# A nanobody against the transglycosylase MltG

The target is MltG from an Actinomycetes bacterium, possibly a single domain of this enzyme, which cuts cell-wall glycan strands.

Target sequence: MLVIASMVEKEAIAPDERPKIAAVIYNRLHARMPLGIDATIRYALNVPGTQPLHQSQLANPTPYNTRLHAGLPPGPIANPGLASIQAAAHPAHVDYLYFVRKPDKVHHFFTASFAAFQAYASSHGF

Starting nanobody sequence: QVQLQESGGGLVQAGGSLRLSCAASGSISYDNTMGWYRQAPGKQRELVAAITTDGSTSYANSVKGRFTISRDNAANTVYLQMNSLKPEDTAVYYCNVFEEISINTPRQYWGQGTQVTVSS

Predicted complex (target, then binder):
């Protein structure tokens, strides 16, 4: 739970979305999908959040690389706040697998469908 | 940085066949769609065929039954087998990759294009 809470802490922007982001993480774990959370790679390699990750960093074989390995990283990547711990303990009851930032840069579009994720991203400048 | 390298275009007579290939260099995420778009002179770029990592395919109606998309996930390579080619298939064909490079982070990449010319 603390590992998941630490990832929610790093991914959440809007407070009310923490339970939905937790649900995406749990749903990917159940589907055996890689989490793909850049913050886990950044933690292992000490890369600041403001810099793009290079291809060599994205391919780094560290056990924290959730692009390459299904499942949780070996440990927490941050010290999660109470709200992130609560969201990890009580995830939203949704089937979402993907989310992408909306134009307001605070809220996200959530979906269970890669096709819907692709359509939304393409229509919003991604 | 992901780069896309197309090959296999050229000149072919109507009724002929070509096979396009596109290899993606670099690290590509678990969830992606690889595909082919085409653009004829004076027309908008249009989807020809797309294939997801799990093998789900989509085709433009104009190419169904004649074109087959496939992929090699280990090589990050997508193929387009084009059979029964018609003059209206003449266009520049572009490789495209849409990916979730990391959670919450979509990315799209385009090749430089390969010319396909079908003569009558």

The site includes the target's helical patch around Phe114, a strand from Tyr98 to Arg101, and loops carrying Gly36 and Arg67. All structures and binding effects here are computed, not measured. Numbering is sequential along each chain, without an antibody scheme. Each candidate is made from, and compared with, the reference: the best binder design so far.

## The helical patch

In CDR3, binder Phe98 rests against target Phe114, Phe117, Gln118 and Ala121. Does F98L hurt or help binding?

Prediction: It hurts badly. No reliable pose emerges. Leucine is hydrophobic too, but probably cannot replace a broad ring among aromatic neighbours.

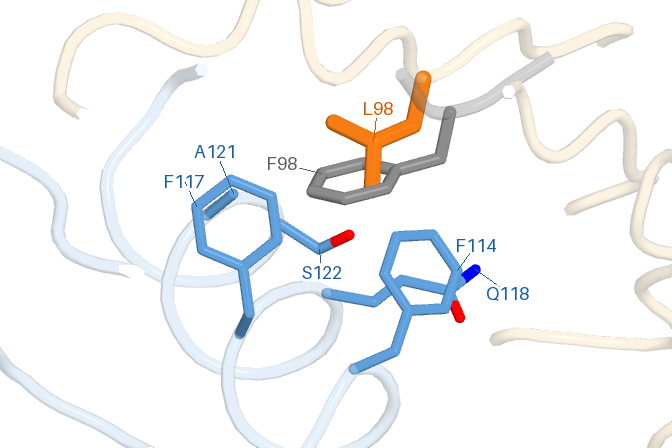
F98L by target Phe114, Phe117, Gln118 and Ala121, with the old side chain gray, the new one orange and target residues blue. In every panel, a dashed line is a polar contact in that particular model; the text goes by what most predictions agree on, which may be fewer bonds.

Binder Asp31, in CDR1, hydrogen-bonds to target Tyr98 and touches Phe114. How would binding shift with D31N?

Prediction: It would probably strengthen. Asn31 keeps Phe114, though its Tyr98 contact appears less steady. A neutral amide may cost less to bury beside these rings than a charge. This becomes the reference.

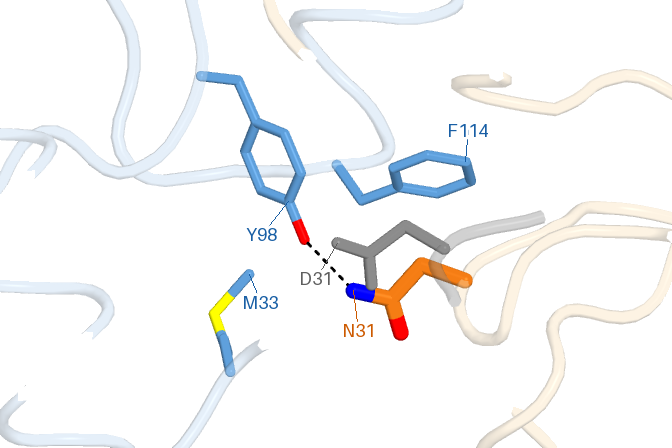
D31N by target Met33, Tyr98 and Phe114.

Binder Thr52, in CDR2, has no lasting contact with the target. Is T52I better, worse or the same for binding?

Prediction: Better. Ile52 reaches target Phe114 and Ala115, plausibly extending the hydrophobic interface. The reference now carries D31N and T52I.

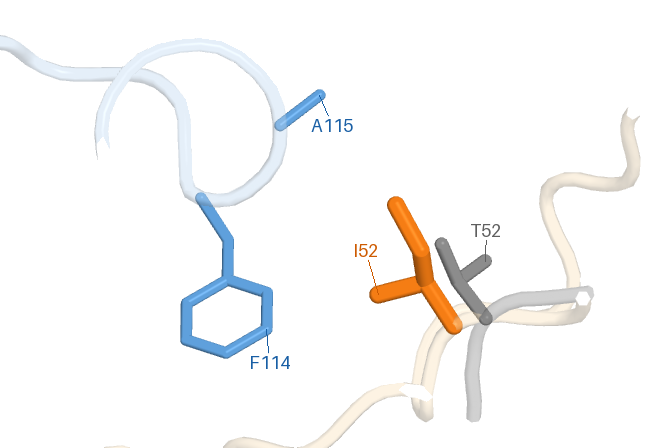
T52I by target Phe114 and Ala115.

## The strand and the Arg67 loop

Binder Ser27, in CDR1, hydrogen-bonds to target Arg67. Binder Asn104, in CDR3, touches target Phe99 and hydrogen-bonds to His108 and the Arg101 backbone. Which way does affinity move with S27G plus N104Y?

Prediction: Sharply downward. The model finds no dependable pose. Glycine may loosen CDR1, or tyrosine may crowd the strand; the pairing cannot separate these possibilities.

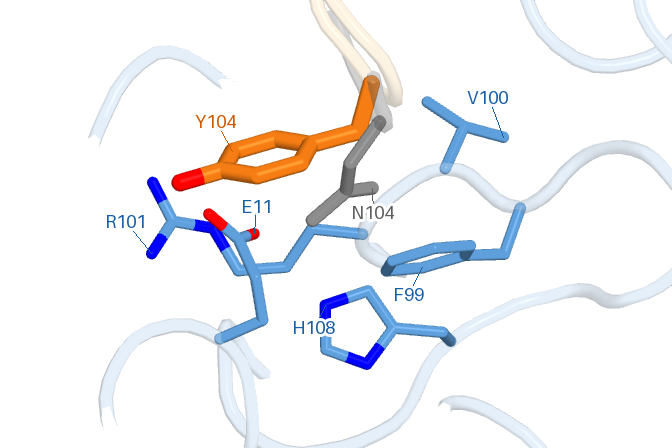
N104Y by target Phe99, Arg101 and His108.

N104S alone shortens the binder side chain that meets target Phe99, Arg101 and His108. Is a colleague correct to expect poorer binding?

Prediction: No, binding is comparable. Ser104 keeps only Phe99, while binder Ile103 gains target Glu11. The lost hydrogen bonds seem dispensable or compensated. The reference stays.

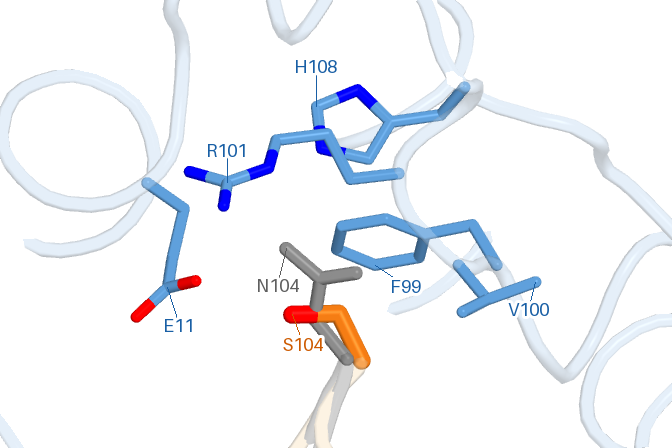
N104S by target Glu11, Phe99, Arg101 and His108.

In CDR3, binder Ile103 nestles among target Arg28, Gly36, Ile37 and Phe99, with a backbone hydrogen bond to Gly36. Beside it, binder Asn104 meets target Phe99, Arg101 and His108. Does I103V with N104T make a stronger or weaker binder?

Prediction: A much weaker one. Val103 keeps the backbone bond but loses packing against Arg28 and Gly36, and Thr104 retains only Phe99. An underfilled pocket is plausible, though threonine's branching could also matter.

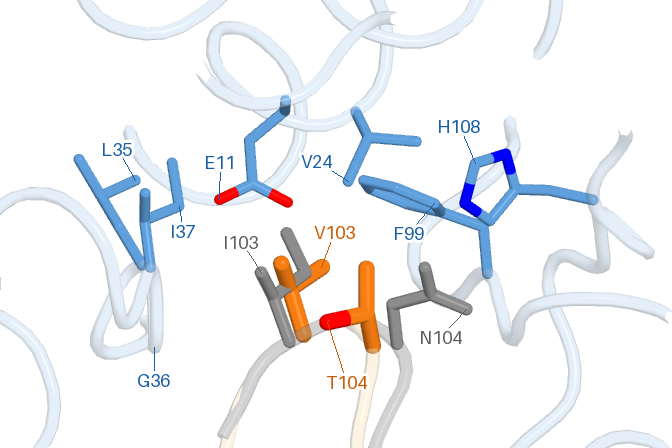
I103V and N104T by target Gly36, Ile37, Phe99 and His108.

Binder Ser27 hydrogen-bonds to target Arg67 through backbone and side chain. Does S27E hurt or help binding?

Prediction: Neither. Glu27 makes no persistent contact, despite the nearby positive charge. Serine's bonds apparently add little, and the reference is unchanged.

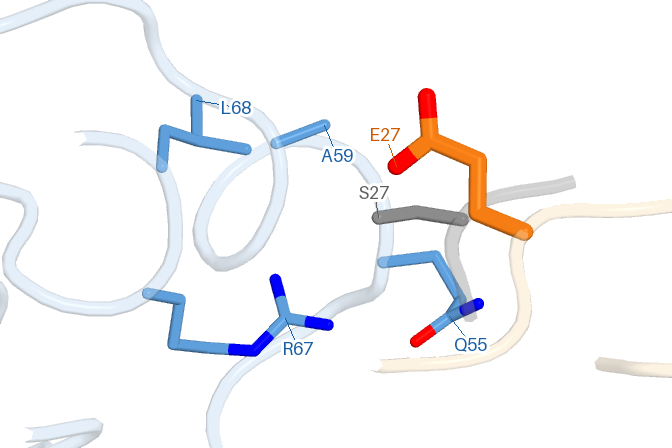
S27E by target Gln55 and Arg67.

## Around Phe117 and Gln118

Binder Pro106, in CDR3, lies against target Val100, Phe117, Ala121 and Phe126. How would binding shift with P106L?

Prediction: It would likely weaken greatly. Leu106 touches the same residues, but binder Phe98 loses target Phe114 and Phe117, and binder Tyr30 loses target Met33. Proline's compact, rigid ring may hold the loop in a shape that suits its neighbours.

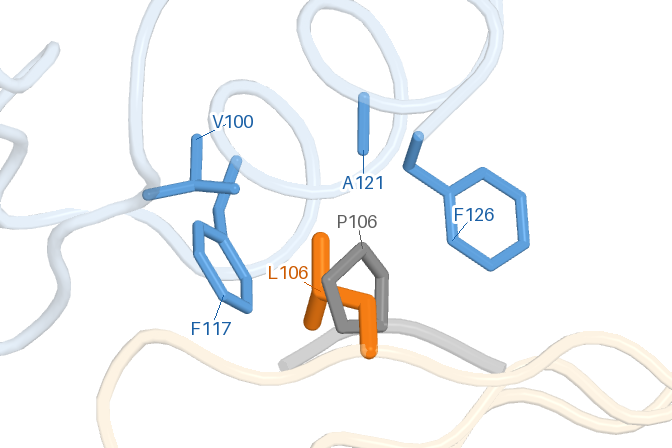
P106L by target Val100, Phe117, Ala121 and Phe126.

Binder Thr33, in CDR1, hydrogen-bonds to target Gln118, while binder Phe98 covers the helical patch. Is T33M with F98T better, worse or the same for binding?

Prediction: Far worse. Met33 touches Phe114 and Gln118 without the hydrogen bond, and Thr98 misses Phe117 and Ala121. New hydrogen bonds elsewhere evidently do not compensate. Losing the ring fits the F98L result, but either edit could contribute.

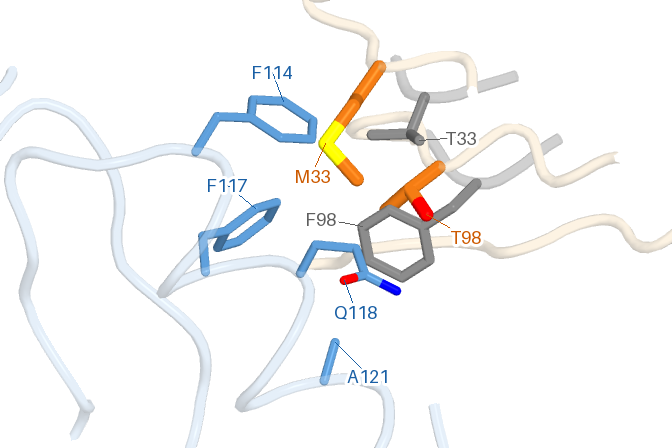
F98T and T33M by target Phe114, Phe117, Gln118 and Ala121.

S27A removes the binder hydroxyl that bonds to target Arg67, and F98K replaces the ring lying on target Phe114 and Phe117. Which way does affinity move with both?

Prediction: Steeply downward. No convincing complex is modelled. A charged lysine on a hydrophobic patch is the likelier cause, since position 27 tolerates glutamate, but neither edit is tested alone.

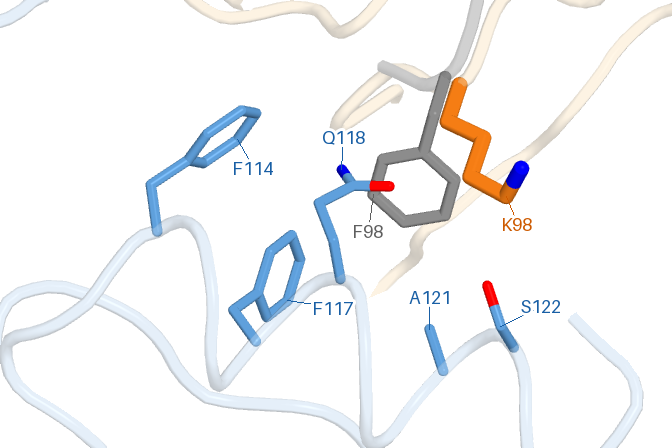
F98K by target Phe114, Phe117, Gln118 and Ala121.

## The CDR3 tip and CDR2

Binder Ile101 touches target Leu58, and its backbone hydrogen-bonds to Arg67. Binder Asn104 meets target Phe99, Arg101 and His108. Is a colleague correct to expect poorer binding from I101V with N104S?

Prediction: No, it binds more strongly. Val101 keeps the backbone bond but leaves Leu58, Ser104 keeps only Phe99, and binder Ile103 gains target Glu11. Since N104S alone is neutral, valine probably tips the balance, by itself or together with serine. The contacts do not show why. Both edits join the reference.

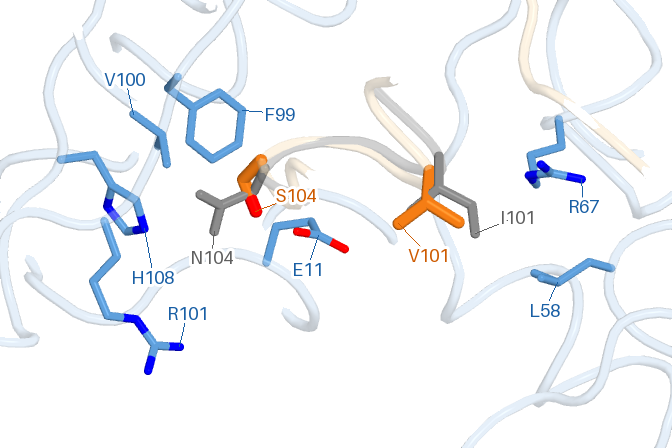
I101V and N104S by target Leu58, Arg67, Phe99 and His108.

Binder Thr57, in CDR2, sits clear of the target. Does T57A make a stronger or weaker binder?

Prediction: A weaker one. Ala57 makes no steady contact either, so the interface offers no explanation. Threonine may support the nanobody's own fold.

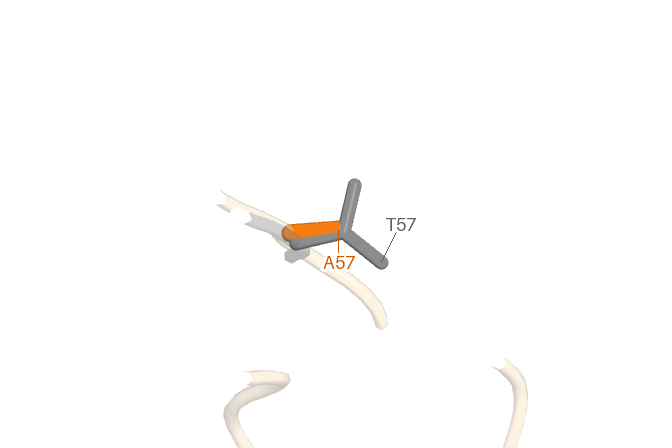
T57A, with no target residue near enough to draw.

## The helical patch and its borders

Binder Phe98 still lies on target Phe114, Phe117, Gln118 and Ala121. Does F98L hurt or help binding in the updated reference?

Prediction: It hurts severely, again leaving no trustworthy pose. The accumulated edits apparently cannot stand in for the aromatic ring.

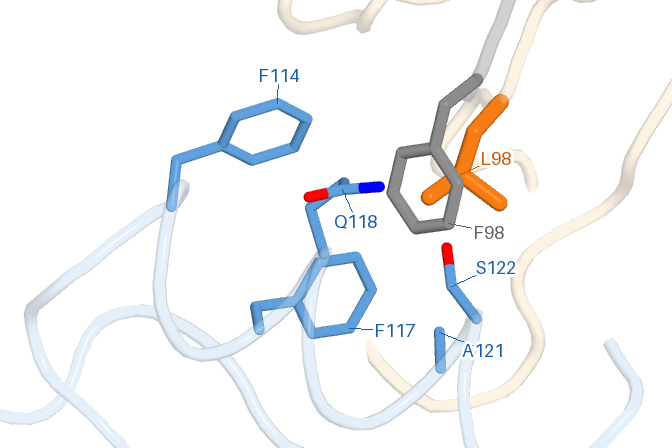
F98L by target Phe114, Phe117, Gln118 and Ala121.

Binder Thr33 touches target Gln118 and hydrogen-bonds to it. How would binding shift with T33V?

Prediction: It would likely weaken. Val33 touches Phe114 instead. Valine resembles threonine in shape but lacks the hydroxyl, which suggests that the polar contact matters.

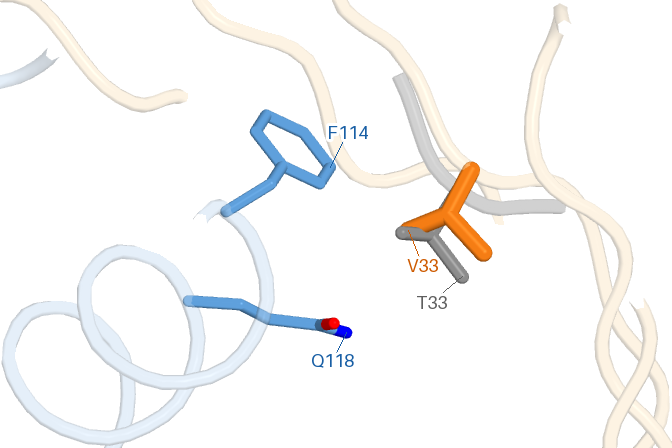
T33V by target Phe114 and Gln118.

Binder Pro106 fits against target Val100, Phe117, Ala121 and Phe126. Is P106V better, worse or the same for binding?

Prediction: Worse. Val106 loses Val100 and Ala121, although binder Ser104 gains a backbone hydrogen bond to target Phe99. As with leucine, hydrophobicity seems a poor substitute for proline's shape.

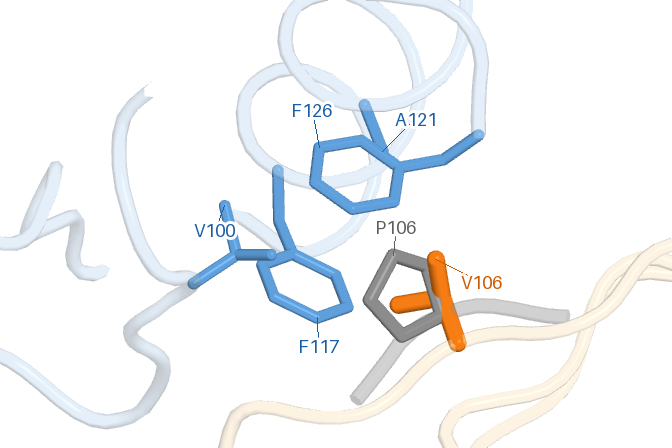
P106V by target Val100, Phe117, Ala121 and Phe126.

## Around Arg67 and Asp38

Binder Ser29, in CDR1, only grazes target Arg67. Which way does affinity move with S29Q?

Prediction: Downward. Gln29 leans on Arg67, but binder Glu99 loses its salt bridge to that arginine, and binder Tyr30 loses target Pro34. The longer side chain may disrupt more useful contacts than it adds.

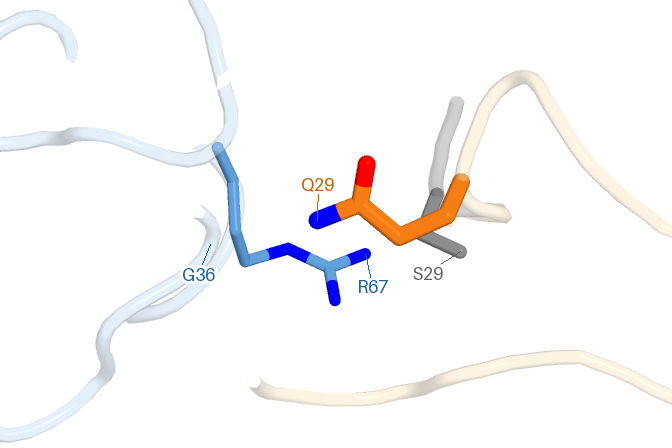
S29Q by target Gly36 and Arg67.

Binder Ser102, in CDR3, sits against target Asp38 and hydrogen-bonds to it. Is a colleague correct to expect poorer binding from S102F?

Prediction: Yes, much poorer. The candidate has no credible pose. Phenylalanine cannot supply the hydroxyl's bond and is probably too bulky here.

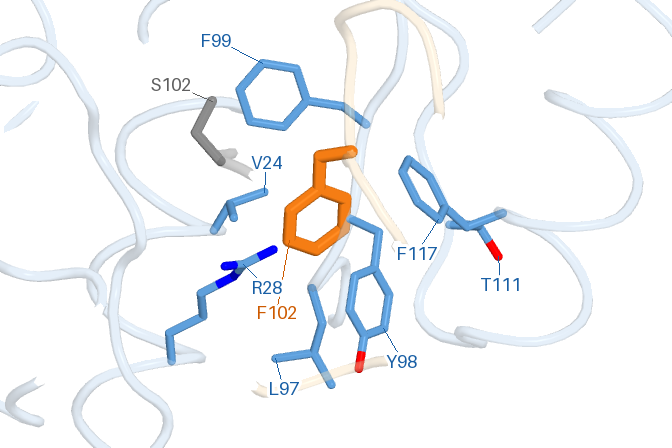
S102F overlaid on the reference pose, by target Val24, Arg28, Tyr98 and Phe99.

## The whole interface

The best design carries D31N, T52I, I101V and N104S. Its modelled interface is confident, and it is predicted to bind far better than the starting nanobody.

Its sequence: QVQLQESGGGLVQAGGSLRLSCAASGSISYNNTMGWYRQAPGKQRELVAAIITDGSTSYANSVKGRFTISRDNAANTVYLQMNSLKPEDTAVYYCNVFEEVSISTPRQYWGQGTQVTVSS

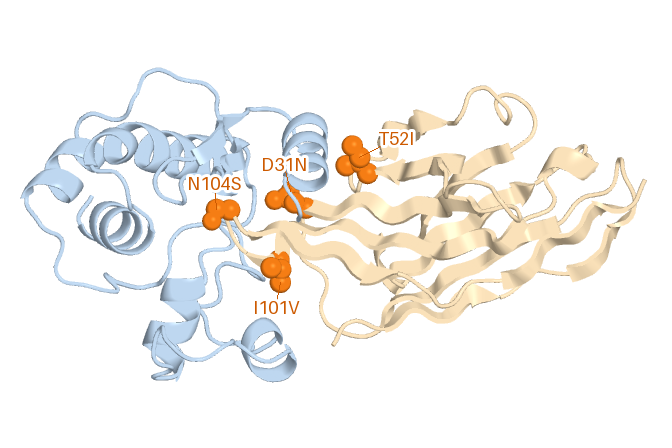
The whole complex, with the target pale blue, the binder pale orange and the changed side chains as orange spheres.

On the target's helical patch, the predictions favor an aromatic ring at binder position 98, supported by neutral Asn31, hydrophobic Ile52 and rigid Pro106. They favor small hydroxyl residues at binder positions 33 and 102, facing target Gln118 and Asp38.

At the CDR3 tip, they favor Val101 paired with Ser104 and, less certainly, a full-sized Ile103 against target Gly36, Ile37 and Phe99. Binder Glu99 and Glu100 form modelled salt bridges with target Arg67 and Arg28, though neither is tested by an edit. Binder position 27 tolerates glutamate.

The predictions argue against losing the binder's Phe98 ring, replacing Pro106, adding bulk at 29 or 102, removing the hydroxyl at 33, or trimming Thr57, even though it lies outside the interface.